The target is glutaredoxin 3 from Bacilli, a member of a family of small thiol-dependent redox proteins. The site spans helices and loops and mixes hydrophobic side chains with charged ones.

Target sequence: MKLYSKKVCPKCLLMKYELNQLGYEGKYEEILIDHNEEAKEKLLNAGFLSVPVIEIDGELMDNIENIKKFISRITV

The binder is an antibody Fv, numbered sequentially along each chain. Its starting sequences are: VH: QVQLVQSGAEVKKPGASVKVSCKAFGYNFTRFWMHWVRQAPGQGLEWVGWIEPFLGFKNYAQKFQGRVTMTRDTSISTAYMELSRLRSDDTAVYYCARDIFLLNLFDIWGQGTMVTVSS VL: DIQMTQSPSSVSASVGDRVTIACRASESIEDELNWYQQRPGKAPQLLIYAASKLQSGVPSRFSGSGSGTDFTLTINSLQPEDFATYYCQQLDSYISTFGGGTKLEIK

Folding the sequences together gives this model.
């Protein structure tokens, strides 16, 4: 699991809180997009204009409800 | 069609307050930061601050701390900037601008709101 | 806070000329610099972001270069519609600062 974030990002803090409530504290890699052109291009090419974005098994998602649904499928 | 539509021109006396609105069309208002920028007649652009409309966090330029308040109403996709204790040198066009947060740029600007402060 | 110094404050040029506008940051901003064009009576419009990346729909005669503290905007063959004021901008997720502007006038 990867979390794409920025240094100053209130929604990124909220996403980290949600992931911790789901039991993923310390179980994801945080990728800062600040000065990271490869990460920015990856997200832009996938149709995202903001962070946070979560990557699980190559799937990029920015909506917590969709992330919860995806997690429930792969843990069955 | 993505656009930002601002409230009409205002004439105020020194010491009064003004509240400018900026209504977003054609995109999800809460997914993008909103900035405010002003321009005095014949002068350059001056950044006022930003509001993050999902959570309501904000940051203001030092010059405006204590005089500016940025708010939003997510139910009508509208951002607001209120400037208090107006002086004649607050006479300017006030713009709202959408920040493409991933890329750090302003892609869409409002048409501007002229605020005139005179006796 | 970061100060952005823009030069020259104005320039006169003819259609077809090459014009270069400079912008200097008071400290390193890496590549976090944007260029905007403002025509009289209009809101600014984005030209270039990340120092050198051209916004969609902007003519290829516009180019940006630089990193760190020193940046340039170049217009390689001026057209009549390019006579406007140009602003550089530092923008990160914390603060923003604009340069003082460069007015490009027809000679």
């Amino acid at each position: 699991m990867k979390l794409y974030s920025k240094k100053v990002c209130p929604k990124c803090l909220l996403m980290k809180y949600e992931l911790n409530q789901l039991g993923y504290e310390g179980k994801y890699e945080e990728i800062l997009i600040d000065h990271n052109e490869e990460a920015k291009e990856k997200l832009l090419n996938a149709g995202f204009l903001s962070v946070p974005v979560i990557e699980i098994d190559g799937e990029l998602m920015d909506n917590i409800e969709n992330i919860k649904k995806f997690i429930s499928r792969i843990t069955v | 069609q993505v656009q930002l539509v601002q409230s009409g021109a205002e004439v105020k006396k020194p010491g009064a307050s003004v509240k400018v609105s900026c209504k977003a069309f054609g995109y999800n208002f809460t997914r993008f930061w909103m900035h405010w920028v002003r321009q005095a007649p014949g002068q350059g652009l001056e950044w006022v601050g930003w509001i993050e409309p999902f959570l309501g966090f904000k940051n203001y330029a030092q010059k405006f701390q204590g005089r500016v308040t940025m708010t939003r109403d997510t139910s009508i996709s509208t951002a607001y900037m209120e400037l208090s204790r107006l002086r004649s040198d607050d006479t300017a066009v006030y713009y709202c601008a959408r920040d493409i947060f991933l890329l750090n740029l302003f892609d869409i600007w409002g048409q501007g709101t002229m605020v005139t402060v005179s006796s | 806070d970061i100060q952005m110094t823009q030069s020259p404050s104005s320039v006169s040029a003819s259609v077809g000329d090459r014009v270069t506008i400079a912008c200097r940051a008071s400290e390193s901003i890496e590549d976090e610099l944007n260029w905007y064009q403002q025509r009289p009576g209009k809101a600014p419009q984005l030209l270039i972001y990340a120092a050198s990346k051209l916004q969609s729909g902007v003519p290829s005669r516009f180019s940006g270069s630089g990193s760190g503290t020193d940046f340039t905007l170049t217009i390689n063959s001026l057209q009549p519609e390019d006579f406007a004021t140009y602003y550089c901008q530092q923008l990160d997720s914390y603060i923003s600062t604009f340069g003082g502007g460069t007015k490009l006038e027809i000679k």

All structures and binding outcomes here are computed, and none has been measured. Each design alters the working design, the best one so far. Binder residues are labelled VH or VL, and unlabelled residues belong to the target.

We begin with VL E32P in CDR-L1, where the glutamate rests against His35. With this change, the binder's predicted hold is about the same, so the starting design stays. Proline only grazes Lys40, and VL Asp31 no longer sits near the like-charged Glu37. Relief of that repulsion may offset the lost packing.

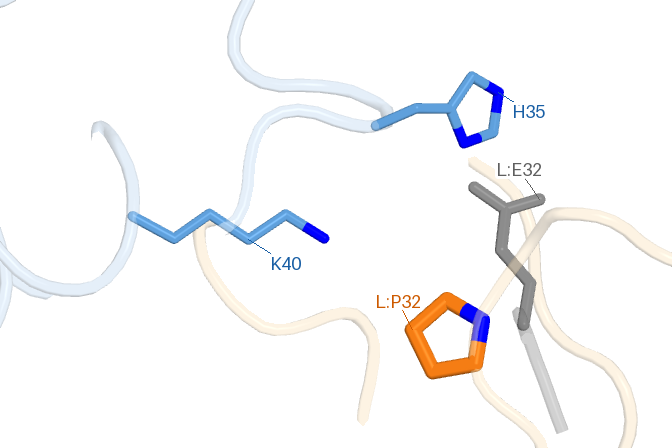
VL E32P near His35 and Lys40, with the old side chain gray, the new one orange and target residues blue. Here and below, any dashes link polar atoms that lie close in one sampled model; the description keeps to bonds found in a majority of the models.

In CDR-H2, VH Phe54 lies against Lys11. Consider VH F54L, which is predicted to leave binding much as it was and is not kept. Leucine still meets Lys11, and VH Thr30 gains a backbone hydrogen bond to it. The aromatic ring seems dispensable.

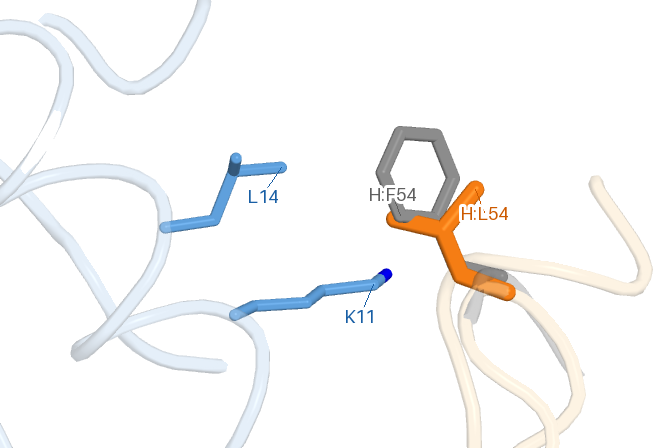
VH F54L near Lys11 and Leu14.

VL S93G removes a CDR-L3 side chain that touches Val8. This variant's affinity is estimated to be close to that of the working design, which stays. Glycine only brushes Lys6 and Val8, suggesting that the serine's packing adds little.

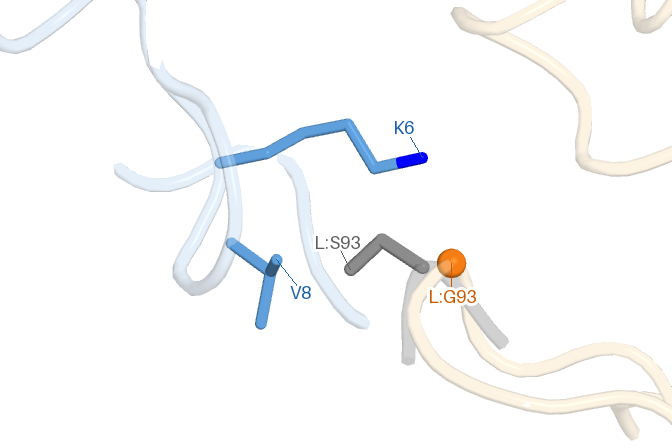
VL S93G near Lys6 and Val8.

In CDR-H3, VH Leu102 nestles among Ile33, Lys40, Leu43, Leu44 and Leu49, and its backbone hydrogen-bonds to that of Leu49. Should the binder carry VH L102G, its affinity is expected to fall sharply. No reliable bound arrangement emerges, plausibly because glycine leaves a largely hydrophobic pocket empty.

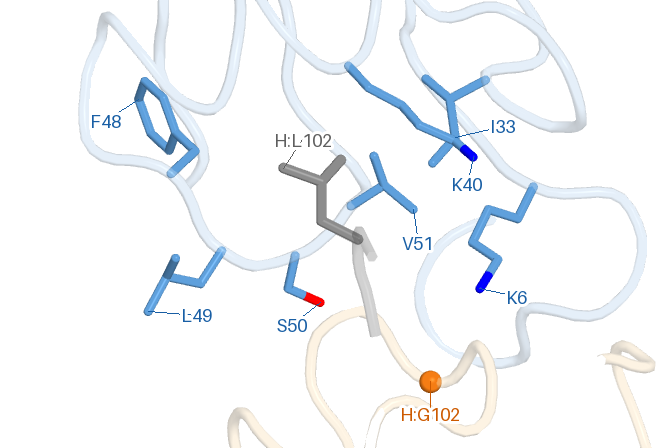
VH L102G laid onto the earlier pose, near Ile33, Lys40 and Leu49.

VL E32K reverses the charge of the glutamate beside His35. With this change, the modelled hold loosens. Lysine makes only glancing contact with Asp34 and His35, while packing is lost between VH Leu102 and Lys40 and between VL Glu30 and His35. Since proline is tolerated, the likely trouble is the added positive charge, perhaps because Lys40 is nearby.

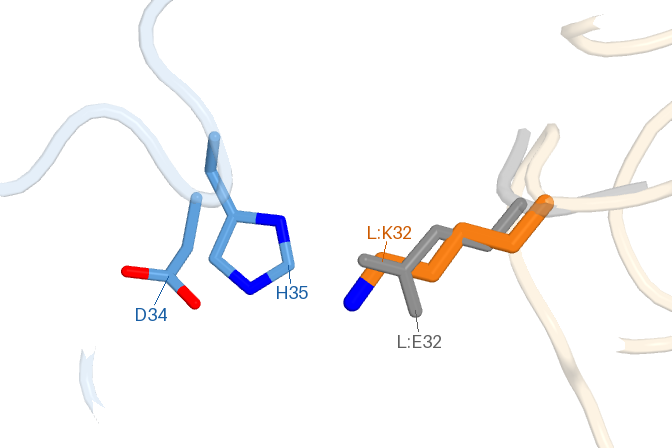
VL E32K near Asp34 and His35.

VH Glu52, in CDR-H2, only just reaches Lys11. Consider VH E52A, which is predicted to worsen binding greatly. The variant cannot be placed on the target with confidence, and so faint a contact does not explain so large a loss.

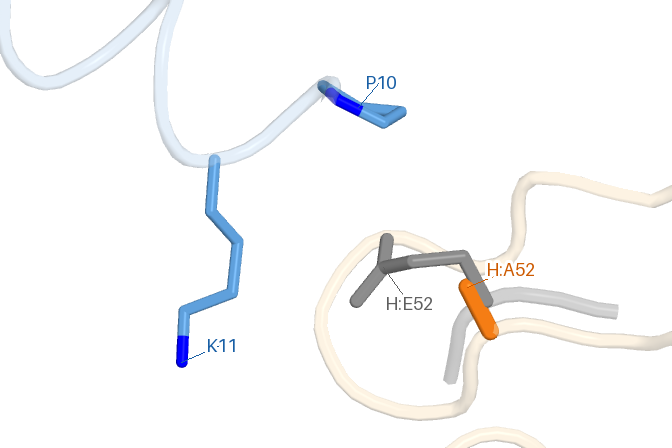
VH E52A near Pro10 and Lys11.

VH E52W puts a bulky ring at the same position by Lys11. Its affinity is estimated to be far lower than that of the working design, again without a dependable pose. Since small and large uncharged replacements both fare badly, the glutamate's negative charge may be what matters.

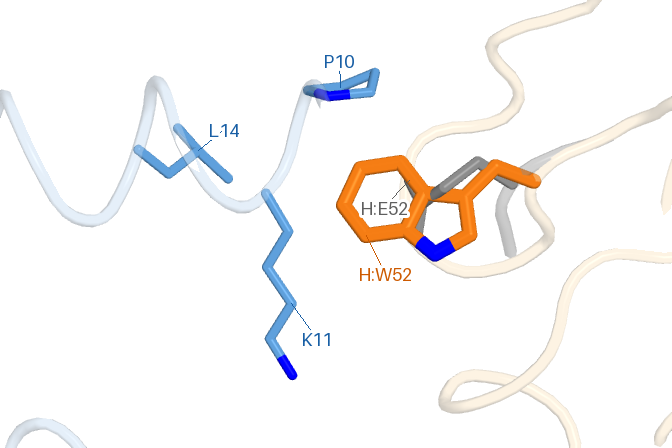
VH E52W near Pro10, Lys11 and Leu14.

In CDR-L1, VL Glu30 lies against His35 and hydrogen-bonds to it. Should the binder carry VL E30Y, its affinity is expected to rise, and this becomes the working design. Tyrosine keeps the packing while VL Glu32 takes over the hydrogen bond, although VH Leu102 loses touch with Ile33. An aromatic ring probably offers the histidine a better surface than a flexible acid does.

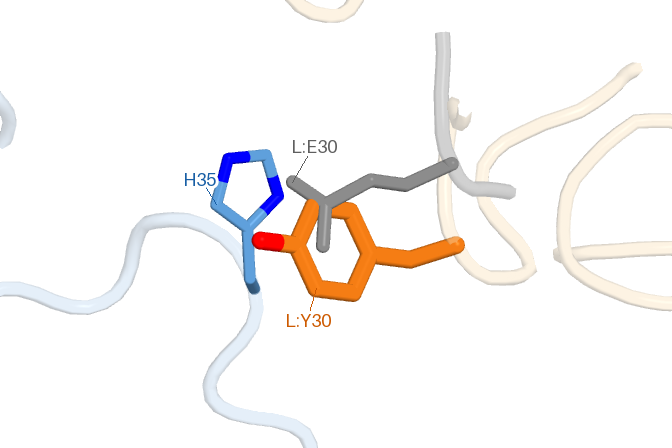
VL E30Y near His35.

VH F57Y adds a hydroxyl to a CDR-H2 ring that covers Pro10. With this change, the computed hold is essentially unchanged, and phenylalanine stays. Tyrosine covers the same proline, and its hydroxyl apparently contributes little.

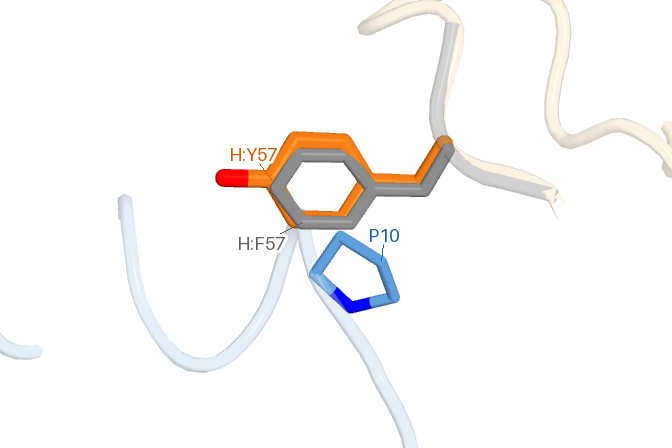
VH F57Y near Pro10.

VH Leu102 now contacts Lys40, Leu43, Leu44 and Leu49, with its backbone bond intact. Consider VH L102G in this setting, where it is again predicted to worsen binding greatly. No trustworthy pose results, so VL Tyr30 seems unable to compensate for an empty pocket.

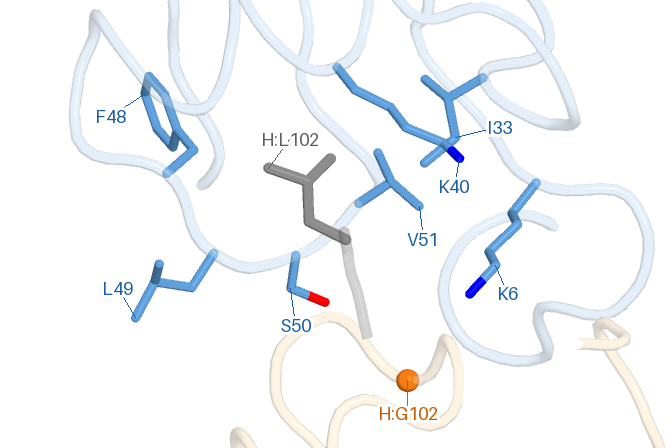
VH L102G superimposed on the earlier pose, near Ile33, Lys40 and Leu49.

VH F57M trades the ring on Pro10 for a flexible chain. The variant's affinity is estimated to be near that of the working design, and it is not adopted. Methionine also rests on Pro10, which appears to accept nonpolar surfaces of several shapes.

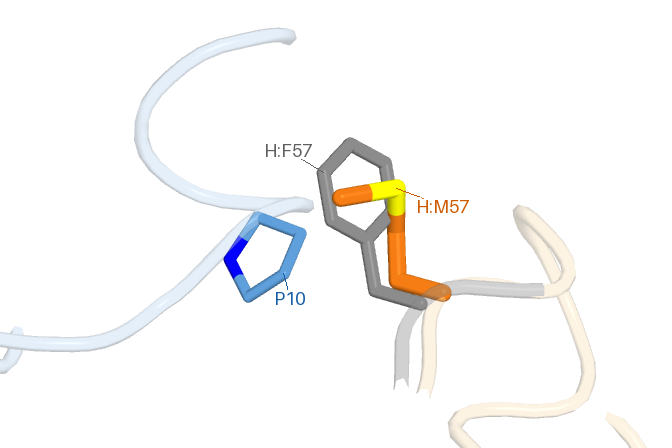
VH F57M near Pro10.

VH L102I moves the branch point of the side chain lying among Lys40, Leu43, Leu44 and Leu49. Should the binder carry it, affinity is expected to fall. Yet isoleucine keeps those contacts and the backbone bond and adds Ile33, Phe48 and Ser50, while VH Phe101 also reaches Ser50. The contacts do not explain the loss, though branching next to the backbone may strain the fit.

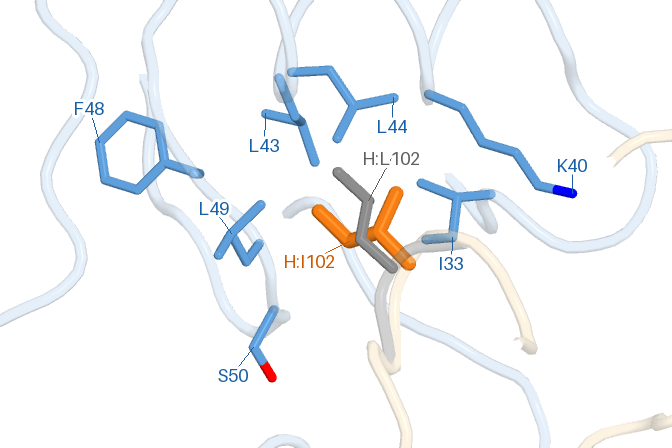
VH L102I among Ile33, Lys40, Leu43, Leu44, Phe48, Leu49 and Ser50.

In CDR-L2, VL Lys53 forms salt bridges with Glu37 and Glu41. With VL K53A, the predicted hold loosens. Alanine makes no lasting contact, which suggests that this acidic helix face favors a long, positively charged partner.

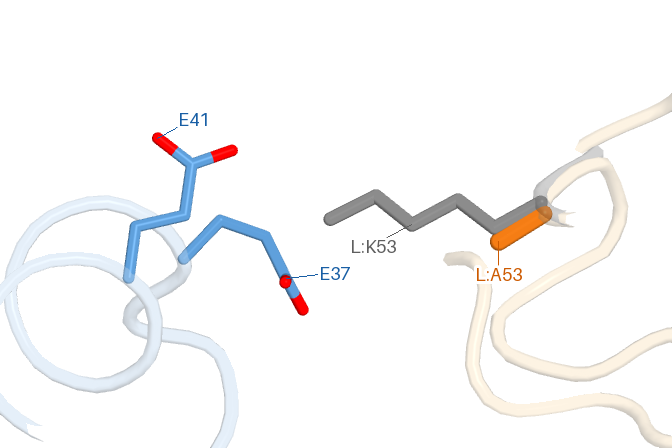
VL K53A near Glu37 and Glu41.

Return to VH Leu102, in its pocket of Lys40, Leu43, Leu44 and Leu49. Consider VH L102W, which is predicted to weaken binding severely. Its bound position is uncertain, but tryptophan is probably too large. Taken with glycine and isoleucine, this implies that the pocket selects for both size and shape.

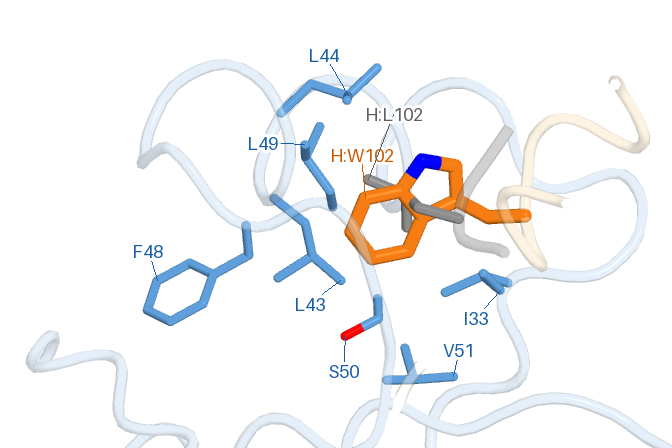
VH L102W near Ile33, Leu43, Leu44 and Leu49.

VH F54E replaces the ring against Lys11 with an acid. The variant's affinity is estimated to be higher than that of the working design, so the change is carried forward with VL E30Y. Both VH Glu54 and VH Glu52 now lie against Lys11 and form salt bridges with it, and VH Phe101 reaches Ser50. In exchange, VH Leu55 leaves Pro10, VH Leu103 leaves Leu44, and VL Glu32 loses its hydrogen bond to His35. Because leucine at this position makes little difference, charge pairing is the likely source of the gain.

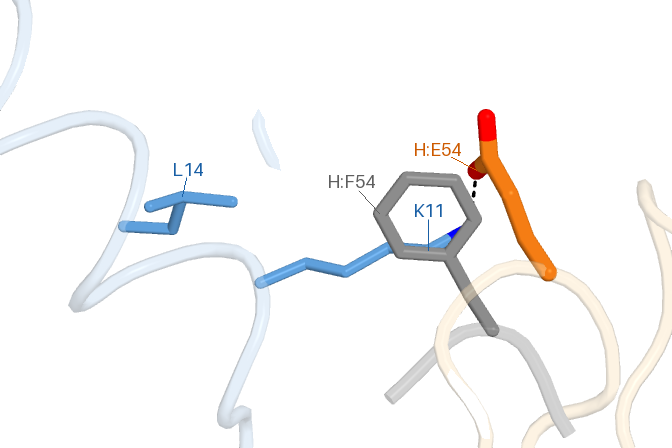
VH F54E near Lys11 and Leu14.

VL Ser93 now only skims Val8. Should this binder carry VL S93G, its affinity is expected to fall. Glycine skims Val8 too, but VL Asp92 loses a hydrogen bond to His35. The starting design lacks that bond, which may explain why a more flexible loop is tolerated there and costly here.

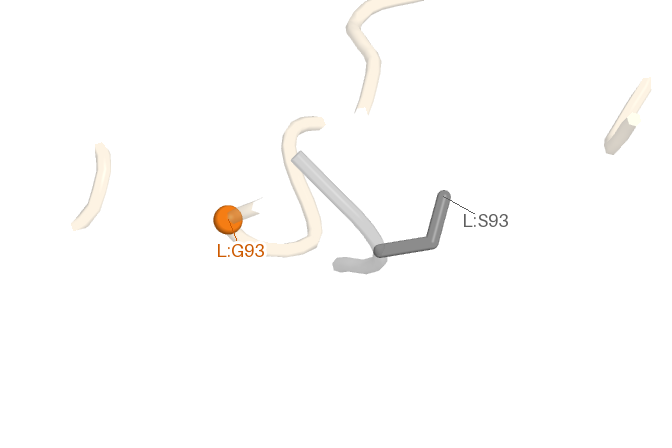
VL S93G, with the old binder laid onto the new pose.

In CDR-H1, VH Arg31 forms a salt bridge with Asp62. With VH R31S, the modelled hold loosens. Serine merely grazes Lys11, and a new backbone hydrogen bond from VH Thr30 to that lysine apparently cannot replace the charge pair.

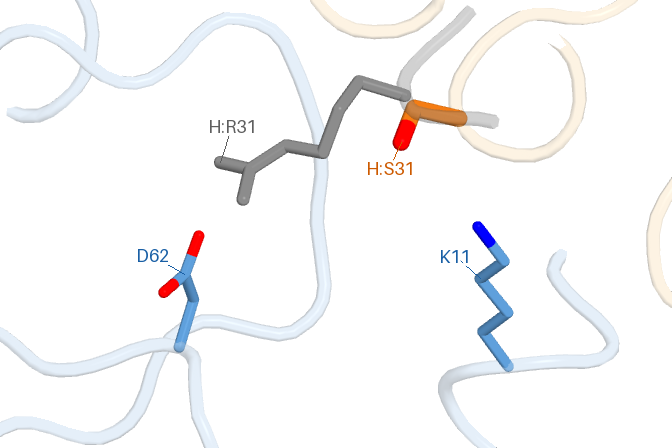
VH R31S near Lys11 and Asp62.

The best design overall is VL E30Y/VH F54E, which has a confidently modelled interface and is predicted to bind far better than the start.

Its sequences are: VH: QVQLVQSGAEVKKPGASVKVSCKAFGYNFTRFWMHWVRQAPGQGLEWVGWIEPELGFKNYAQKFQGRVTMTRDTSISTAYMELSRLRSDDTAVYYCARDIFLLNLFDIWGQGTMVTVSS VL: DIQMTQSPSSVSASVGDRVTIACRASESIYDELNWYQQRPGKAPQLLIYAASKLQSGVPSRFSGSGSGTDFTLTINSLQPEDFATYYCQQLDSYISTFGGGTKLEIK

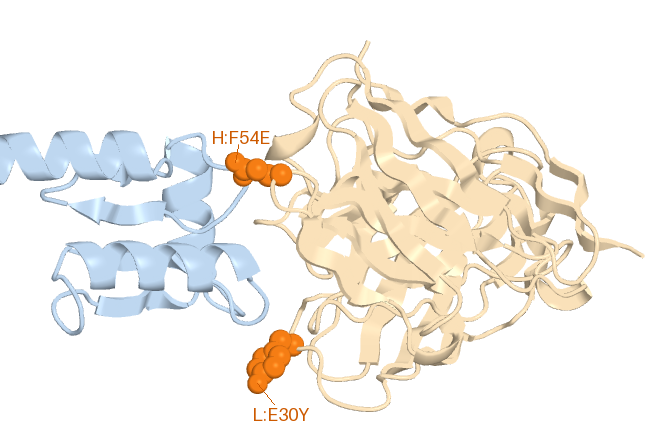
The whole final complex, with the target pale blue, the binder pale orange and the VL E30Y/VH F54E side chains as orange spheres.

The predictions favor a closely fitted hydrophobic anchor surrounded by complementary charges. The anchor is leucine at VH 102, which sits among Ile33, Lys40, Leu43, Leu44 and Leu49. Its neighbor VH Phe101 also contacts the target broadly, though no design tests it. Around them, the favored side chains are glutamates at VH 52 and VH 54 for Lys11, arginine at VH 31 for Asp62, lysine at VL 53 for the acidic helix around Glu37, and tyrosine at VL 30 against His35. VH 57 is more forgiving, accepting phenylalanine, tyrosine or methionine over Pro10.

The same predictions argue against shrinking, enlarging or rebranching the anchor, removing the paired charges, placing lysine at VL 32, or putting glycine at VL 93 once VL Asp92 bonds to His35.